# Shaping a nanobody against the 3' DNA-binding domain of primosomal protein N'

An isoleucine on a β-strand, offering both a hydrophobic side chain and a backbone available for hydrogen bonding, marked the site on this target, a Rhizobiaceae protein containing a primosomal protein N' 3' DNA-binding domain. All structures and binding outcomes described here were computed, and none was measured in an experiment.

Target sequence: MTEATALLVAAVKFKWQKDDKTYDYFIPNGLAPLVEVGRKVVVETARGETTVEVVSIKSESEKAQKTILRIVEPEVADEGEKA

Starting nanobody: EVQLQASGGGLVQAGGSLRLSCAASGRTSTILVMAWFRQAPGKEREFVTAIDLIYGRTSYTDSVKGRFTISRDNAKNTVYLEMNSLKPEDTAVYYCATSRELNYNLFRREGGYDYWGQGTQVTVSS

Structure prediction before any mutation:
């Protein structure tokens, strides 16, 4: 367990949202260098794993409970010609 | 619970230089962004520059690019604004601000900042 006050927090939005509400998820230390605003990440929801977009990073949160599972790997469009 | 003290303002002739400082105290470990805004008489307060303390990235409003530089000293929780080639339109009260949240959509907006200093007057004469 990492210290909750030591972890950064990602505020995310689900693609289907029409309001400006955000949901807070802890950023595990191993993912911290890879998570930034605009990044797509995977989180656990009642419907299973879901891809969401990071809209902000916070230094603290009273509502975060769960943790980002992993980064969404981007497609290798620019380098795909070489393999 | 964060206090900000801006200093270094003054009167300078066009073409001159000034260096502003913003010292943060209190619960500074929660600060993720530090920024400068300015407000000229009769105008809305506007974004000048910011630095994020996670990635070290900077952003500048177009009218100051190449003339102003933001930098930081993490050991003292202080940011600096080095202003060169000053113009009369740079005359304003300069405010420093900090945020506990890094958000590119709000990075340049006042609403993205939690704590504000009292400001320091910069006057550029022609």
């Amino acid at each position: 367990m990492t210290e909750a006050t030591a972890l950064l927090v990602a505020a995310v939005k689900f693609k289907w949202q029409k309001d400006d509400k955000t949901y807070d998820y802890f950023i595990p230390n191993g993912l911290a260098p890879l998570v930034e605003v605009g990044r797509k990440v995977v989180v656990e929801t009642a419907r299973g794993e879901t891809t969401v977009e990071v809209v902000s990073i916070k230094s603290e949160s009273e509502k975060a409970q769960k943790t980002i599972l992993r980064i969404v790997e981007p497609e290798v469009a620019d380098e795909g010609e070489k393999a | 619970e964060v206090q900000l003290q801006a200093s270094g303002g003054g009167l300078v002739q066009a073409g001159g230089s000034l260096r502003l400082s913003c010292a943060a105290s209190g619960r500074t470990s929660t600060i993720l962004v530090m920024a400068w805004f300015r407000q000229a008489p009769g105008k809305e307060r506007e974004f000048v520059t910011a630095i994020d303390l996670i990635y070290g990235r900077t952003s500048y409003t177009d009218s100051v690019k190449g003339r102003f530089t933001i930098s930081r000293d993490n050991a003292k929780n202080t940011v600096y604004l080095e202003m060169n080639s000053l113009k009369p339109e740079d005359t304003a009260v300069y405010y420093c601000a900090t945020s506990r949240e890094l958000n590119y959509n709000l990075f340049r907006r006042e609403g993205g900042y939690d704590y504000w200093g009292q400001g320091t007057q910069v006057t550029v004469s022609s």

Residues are numbered sequentially along each chain, not by an antibody scheme, and all mutations belong to the binder.

In the starting model, that isoleucine, target Ile57, met binder Leu32 from CDR1, Tyr55 from CDR2 and Leu102 from CDR3. Binder Arg100 and Leu102 paired their backbones with target Ser59 and Ile57, while binder Arg57 and Arg100 formed salt bridges with target Glu36 and Glu60, respectively. Each trial modified the best design so far, called the reference, and was compared with it.

## Trial 1: Tyr55Phe

Tyr55Phe in CDR2 gave a predicted gain and became the reference. The tyrosine had hydrogen-bonded to the backbone of target Val35 and rested against Ile57. Phenylalanine gave up that bond but packed against target Pro33, Glu36 and Ile57, suggesting that the ring settled better without its hydroxyl. Elsewhere, binder Thr30 reached target Glu60, and binder Tyr104 added contact with target Gly38 and a hydrogen bond to Glu53.

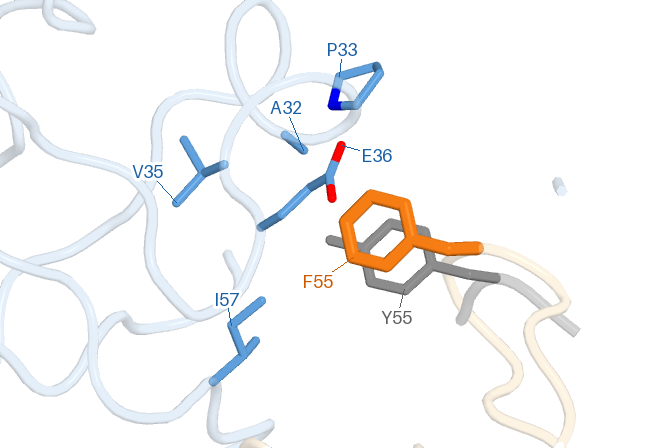
Tyr55Phe, with the old side chain gray, the new one orange, and target residues including Pro33, Val35, Glu36 and Ile57 blue. The close-ups each come from a single predicted structure, whose polar contacts are dashed; the discussion ignores those that don't recur across predictions.

## Trial 2: Asn103Ser

Asn103Ser in CDR3 left predicted affinity about the same and was not kept. Both small polar residues only grazed target Val37, Val55 and Ser56.

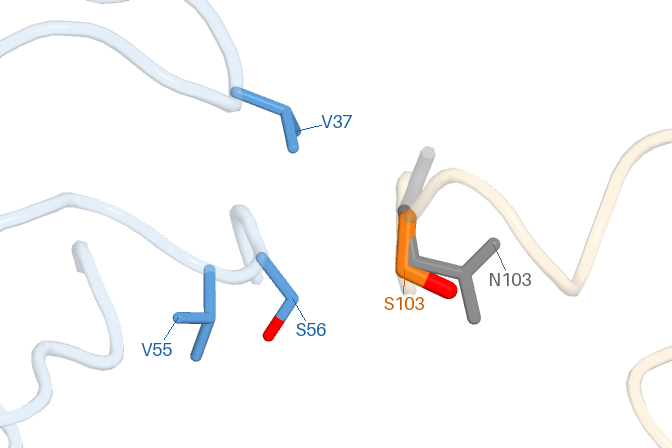
Asn103Ser beside target Val37, Val55 and Ser56.

## Trial 3: Phe107Arg

The calculation was indifferent to Phe107Arg in CDR3, so the reference stood. Neither the aromatic ring nor its charged replacement made lasting contact with the target.

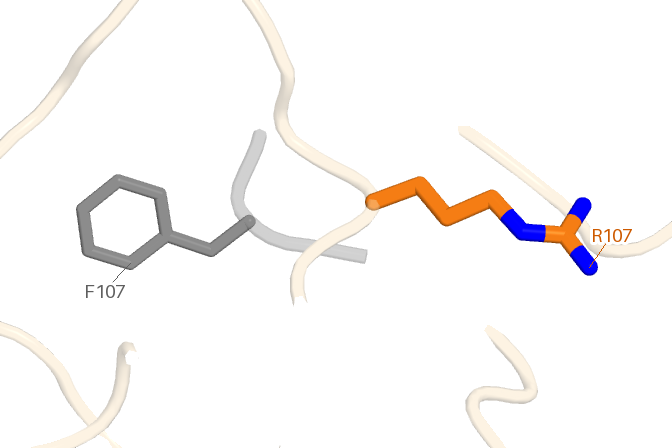
Phe107Arg, with no target residue near enough to draw.

## Trial 4: Leu32Met, Phe55Met, Arg100His and Tyr104His

Together, Leu32Met, Phe55Met, Arg100His and Tyr104His caused a large predicted loss and were discarded. Binder Met32 lost target Lys58, and Met55 merely brushed target Glu36. Binder His100 kept the backbone bonds to target Ser59 but not the salt bridge to Glu60, as suits a shorter, mostly neutral side chain. Binder His104 lost the hydrogen bond to target Glu53. With all three loops affected, no single mutation could be blamed.

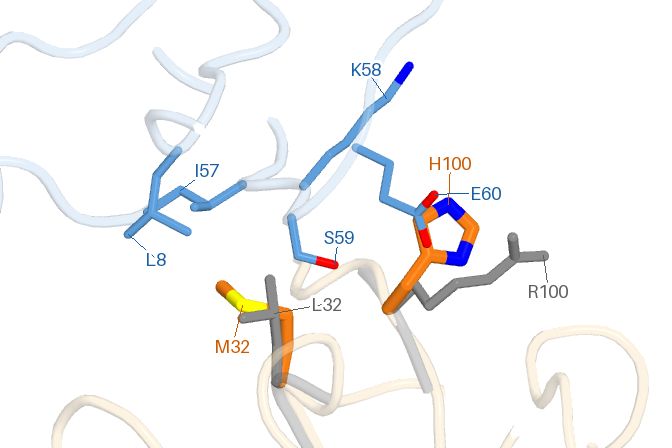
Leu32Met and Arg100His with target Leu8, Ile57, Lys58, Ser59 and Glu60.

## Trial 5: Gly56Asp, Asn103Ser, Tyr104Arg and Glu110Arg

Gly56Asp in CDR2, with Asn103Ser, Tyr104Arg and Glu110Arg in CDR3, was favored by the calculation, and all four entered the reference. Binder Ser103 now rested on target Ser56, and binder Ile54 on target Ile57. Yet Arg104 surrendered the tyrosine's packing and its bond to target Glu53, while binder positions 56 and 110 made no stable contact before or after. The contacts did not clearly explain the gain.

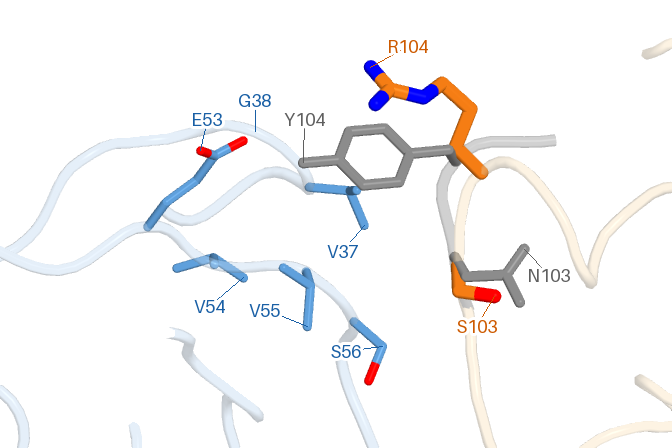
Tyr104Arg and Asn103Ser near target Val37, Gly38, Glu53, Val55 and Ser56.

## Trial 6: Glu101Asp

With Glu101Asp in CDR3, predicted affinity fell sharply, and glutamate was retained. It had hydrogen-bonded to target Ser56 and lain against Ser56 and Lys58, whereas the variant could not be placed reliably on the target. Aspartate has the same charge but is one methylene shorter, so reach probably mattered here.

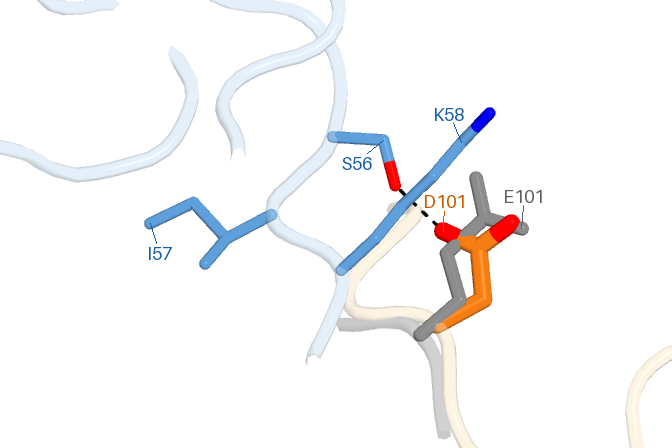
Glu101Asp beside target Ser56, Ile57 and Lys58.

## Trial 7: Ser103Trp

The CDR3 variant Ser103Trp was expected to be a weaker binder and was set aside. Tryptophan covered target Val55 as well as Ser56, but the salt bridge between binder Arg57 and target Glu36 disappeared. The bulky indole may have shifted the binder, buying local packing at a cost elsewhere.

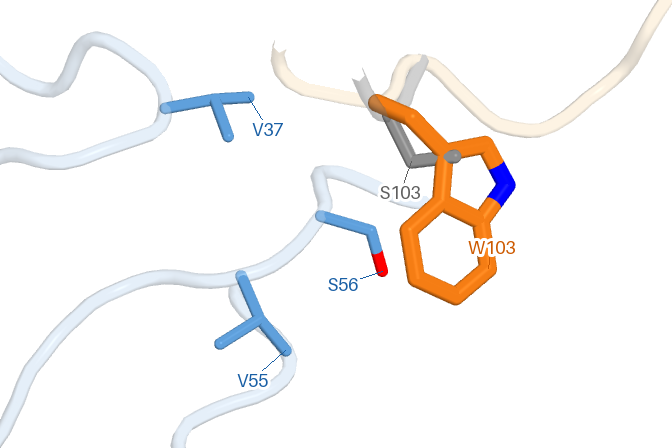
Ser103Trp against target Val37, Val55 and Ser56.

## Trial 8: Arg109Pro

Arg109Pro in CDR3 raised predicted affinity and was carried forward. Neither residue engaged the target steadily, but neighboring binder Arg110 gained a hydrogen bond to the backbone of target Asp20. Proline restricts backbone rotation and may have held the loop in a shape that presented this arginine.

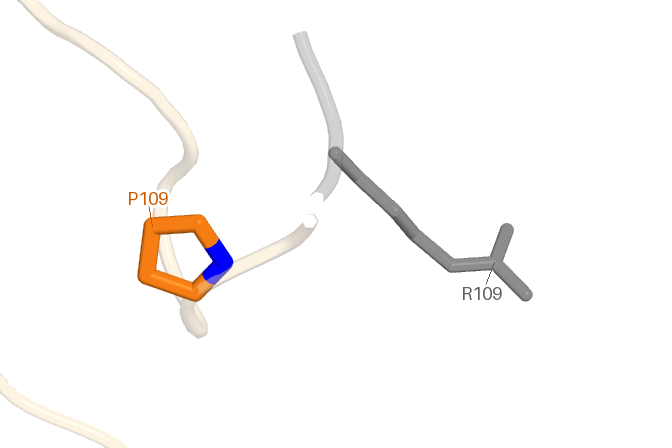
Arg109Pro, with the old binder laid onto the new pose and no target residue close enough to draw.

## Trial 9: Phe55Leu

Phe55Leu in CDR2 brought a predicted loss, so phenylalanine stayed. Leucine failed to replace the ring against target Pro33 and Glu36. Binder Leu32 also parted from target Leu8, and binder Ile54 and Leu102 stopped packing against target Ile57. Hydrophobicity alone seemed insufficient, and the ring's length and flat face probably helped seat the surrounding residues.

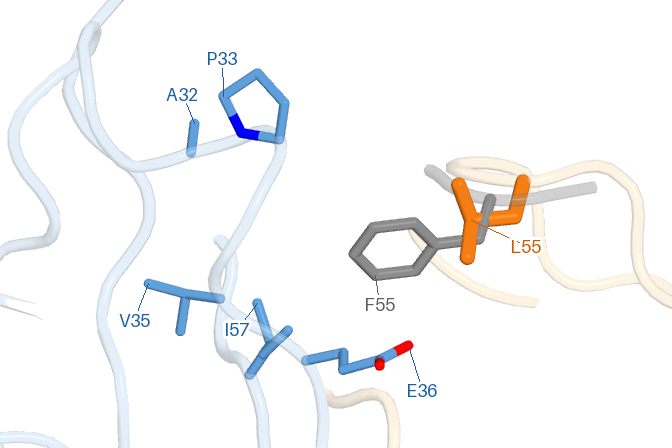
Phe55Leu near target Pro33, Val35, Glu36 and Ile57.

## Trial 10: Ile54Leu

Ile54Leu in CDR2 was neutral in the calculation and was not adopted. Leucine preserved the contact with target Ile57 and added Leu8. Either isomer apparently suited this hydrophobic patch, and the extra contact brought no evident benefit.

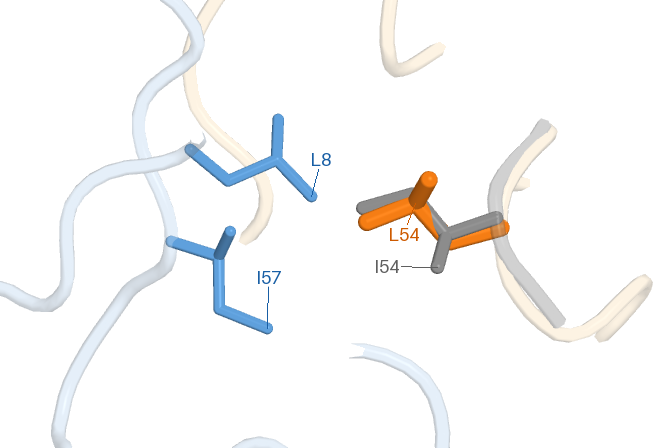
Ile54Leu with target Leu8 and Ile57.

## Trial 11: Phe107Arg

Phe107Arg, now made in the altered CDR3, again produced no appreciable predicted change, and the reference remained. As before, neither side chain held a contact with the target.

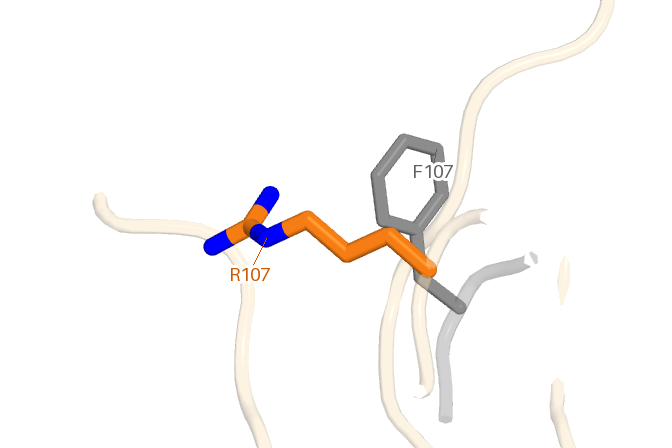
Phe107Arg, with no target residue within drawing distance.

## Trial 12: Ile54Lys, Leu102Tyr, Ser103Arg and Arg104Gln

The combination of Ile54Lys, Leu102Tyr, Ser103Arg and Arg104Gln was strongly disfavored by the calculation and was dropped. Binder Lys54 lay against target Leu8 instead of Ile57. Binder Tyr102 kept its backbone bond to target Ile57 but moved its packing to Val37, which binder Gln104 also met. Binder Arg103 remained peripheral, and the bond to target Asp20 vanished. Uncovering the target's isoleucine was a plausible cause, although no mutation was isolated.

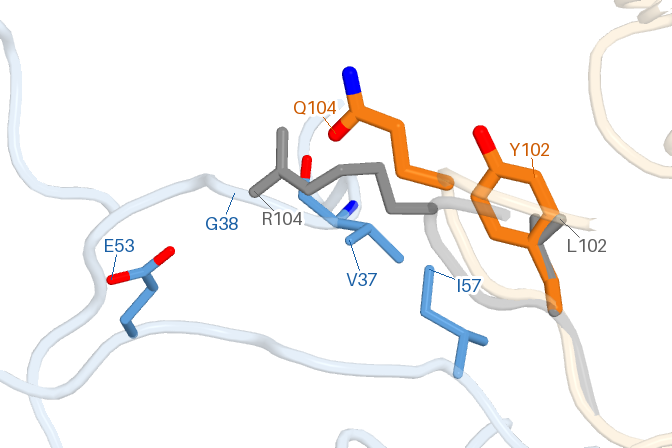
Leu102Tyr and Arg104Gln among target Val37, Gly38, Glu53 and Ile57.

## Trial 13: Phe55Tyr, Ser103Thr, Arg104Tyr and Pro109Lys

Phe55Tyr, Ser103Thr, Arg104Tyr and Pro109Lys lowered predicted affinity steeply and were not kept. Binder Tyr55 regained its bond to target Val35, Tyr104 leaned on target Val37, and Thr103 stayed marginal. However, binder Ile54 and Leu102 lost their packing against target Ile57, and binder Arg110 released target Asp20. The set removed Phe55 and Pro109, each favored earlier on its own, which may explain part of the loss.

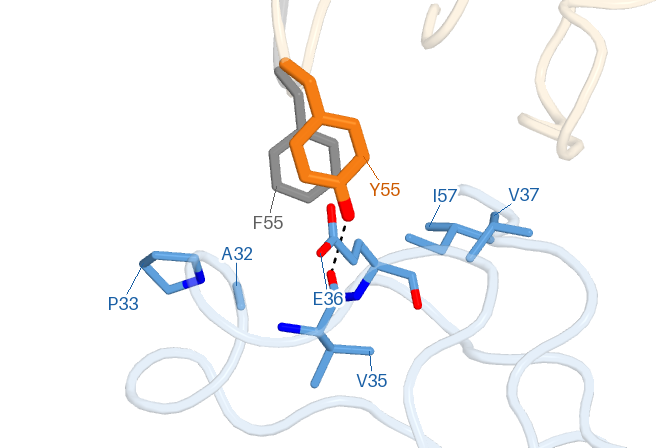
Phe55Tyr beside target Pro33, Val35, Glu36 and Ile57.

## Trial 14: Leu32Asp, Phe55Tyr, Arg57His and Arg110Leu

A variant carrying Leu32Asp, Phe55Tyr, Arg57His and Arg110Leu was expected to be a far weaker binder and was rejected. It had no trustworthy modelled placement, so its contacts were unknown. It put a charge where binder Leu32 had covered target Leu8 and Ile57, and it removed the arginines that held target Glu36 and Asp20. Any of the mutations could have contributed.

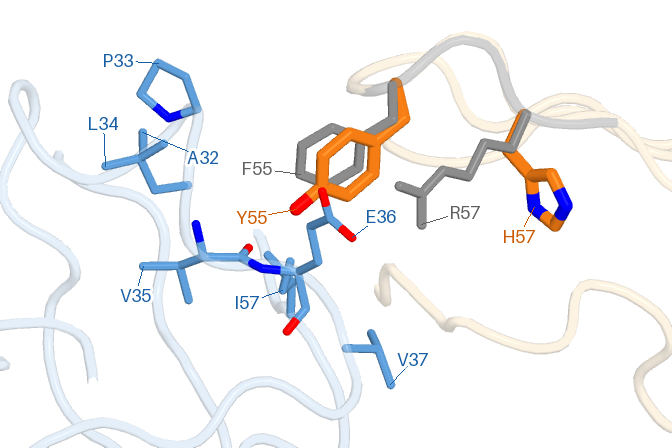
Phe55Tyr and Arg57His, with the variant laid onto the earlier design's pose, near target Pro33, Val35, Glu36 and Ile57.

## Trial 15: Thr30Asn, Phe55Trp, Ser103Trp and Arg104Met

Thr30Asn, Phe55Trp, Ser103Trp and Arg104Met produced a large predicted loss, leaving the reference unchanged. Binder Asn30 kept the backbone bond to target Ser59 but left Glu60, which also lost its salt bridge with binder Arg27. Binder Trp55 exchanged target Pro33 for Val35 and Ile57, while Trp103 and Met104 met target Ser56 and Val37. Binder Leu32 and Ile54 lost packing, perhaps through crowding. Only Ser103Trp had been tried alone, and it had been disfavored.

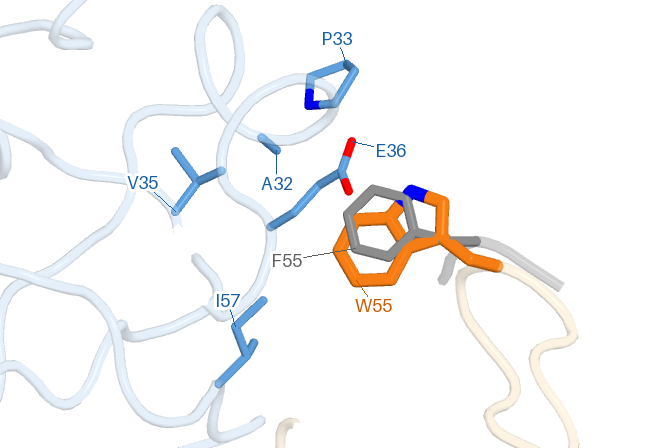
Phe55Trp near target Pro33, Val35, Glu36 and Ile57.

## Trial 16: Arg27Glu

Arg27Glu in CDR1 was disfavored by the calculation, and arginine stayed. Its salt bridge with target Glu60 gave way to no stable contact. The reversal probably cost an attraction and may have added repulsion between carboxylates.

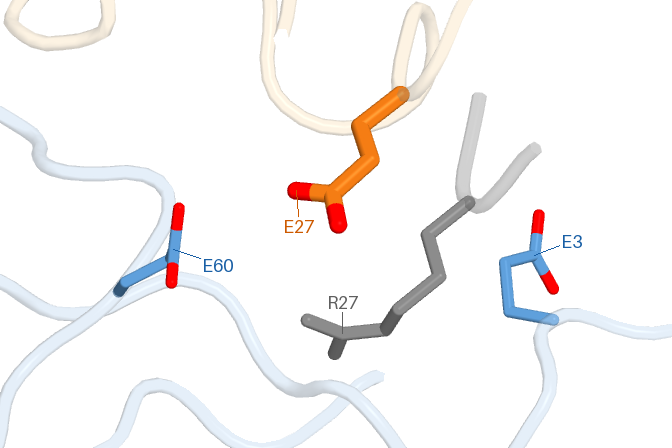
Arg27Glu with target Glu3 and Glu60.

## Trial 17: Met34Trp, Asp56Gly, Ser99Asp and Ser103Asn

With Met34Trp, Asp56Gly, Ser99Asp and Ser103Asn, spread over all three loops, predicted affinity fell far below that of the reference, which was retained. None of these positions did more than skim the target, before or after. Nevertheless, binder Arg57 lost target Glu36 and binder Arg110 lost target Asp20, despite added packing by binder Phe55 and Arg104. An indirect change in loop shape was possible, but the contacts did not identify its source.

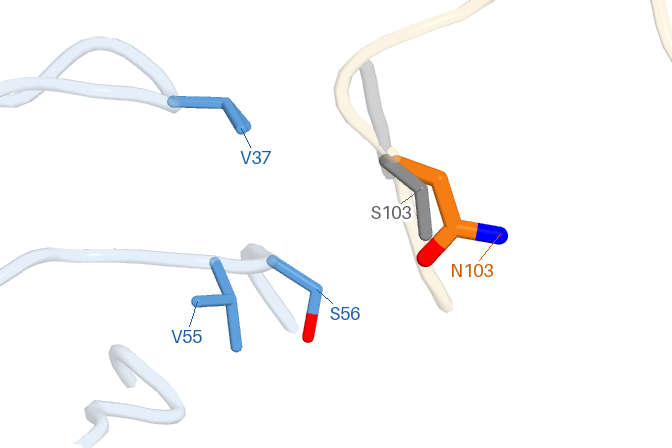
Ser103Asn beside target Val37, Val55 and Ser56.

## Trial 18: Ser29Gln

Ser29Gln in CDR1 left predicted binding essentially level and was not carried forward. Neither polar side chain found a consistent partner on the target.

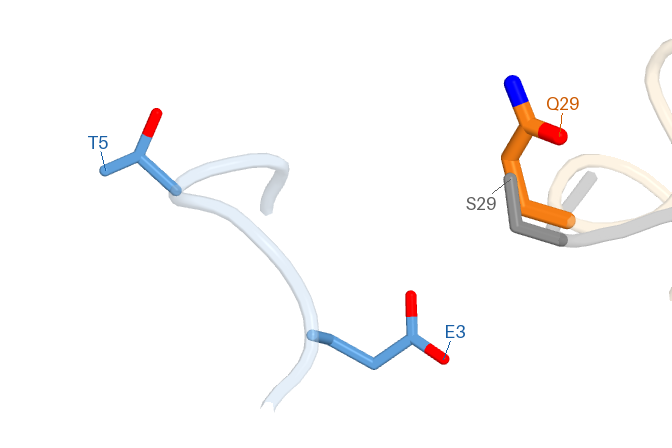
Ser29Gln near target Glu3 and Thr5.

## The resulting design

The best design was the reference established in trial 8, carrying Tyr55Phe, Gly56Asp, Asn103Ser, Tyr104Arg, Arg109Pro and Glu110Arg. It was expected to be a far stronger binder than the starting nanobody, and its interface was modelled with confidence.

Final sequence: EVQLQASGGGLVQAGGSLRLSCAASGRTSTILVMAWFRQAPGKEREFVTAIDLIFDRTSYTDSVKGRFTISRDNAKNTVYLEMNSLKPEDTAVYYCATSRELSRNLFRPRGGYDYWGQGTQVTVSS

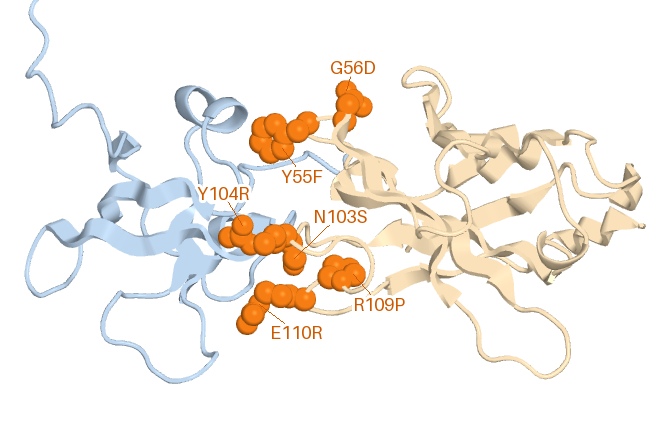
The whole final complex, with the target pale blue, the binder pale orange and side chains that differ from the start as orange spheres.

## What this target wants from a binder

The predictions favored a hydrophobic cover over target Ile57, built from binder Leu32, Leu102 and either isoleucine or leucine at 54. Beside it, against target Pro33 and Glu36, phenylalanine was preferred to tyrosine or leucine at binder position 55. In CDR3, the favored designs paired the backbones of residues 100 and 102 with the target and kept a full-length glutamate at 101.

Around this core, the calculation favored designs with binder Arg27 and Arg100 facing target Glu60, binder Arg57 facing target Glu36, and binder Arg110 reaching target Asp20, apparently helped by Pro109. Binder positions 29 and 107 tolerated the substitutions tried, and 103 accepted serine or asparagine. The predictions argued against shortening Glu101, reversing the charge at 27, placing tryptophan at 103, or combining mutations that stripped packing from target Ile57.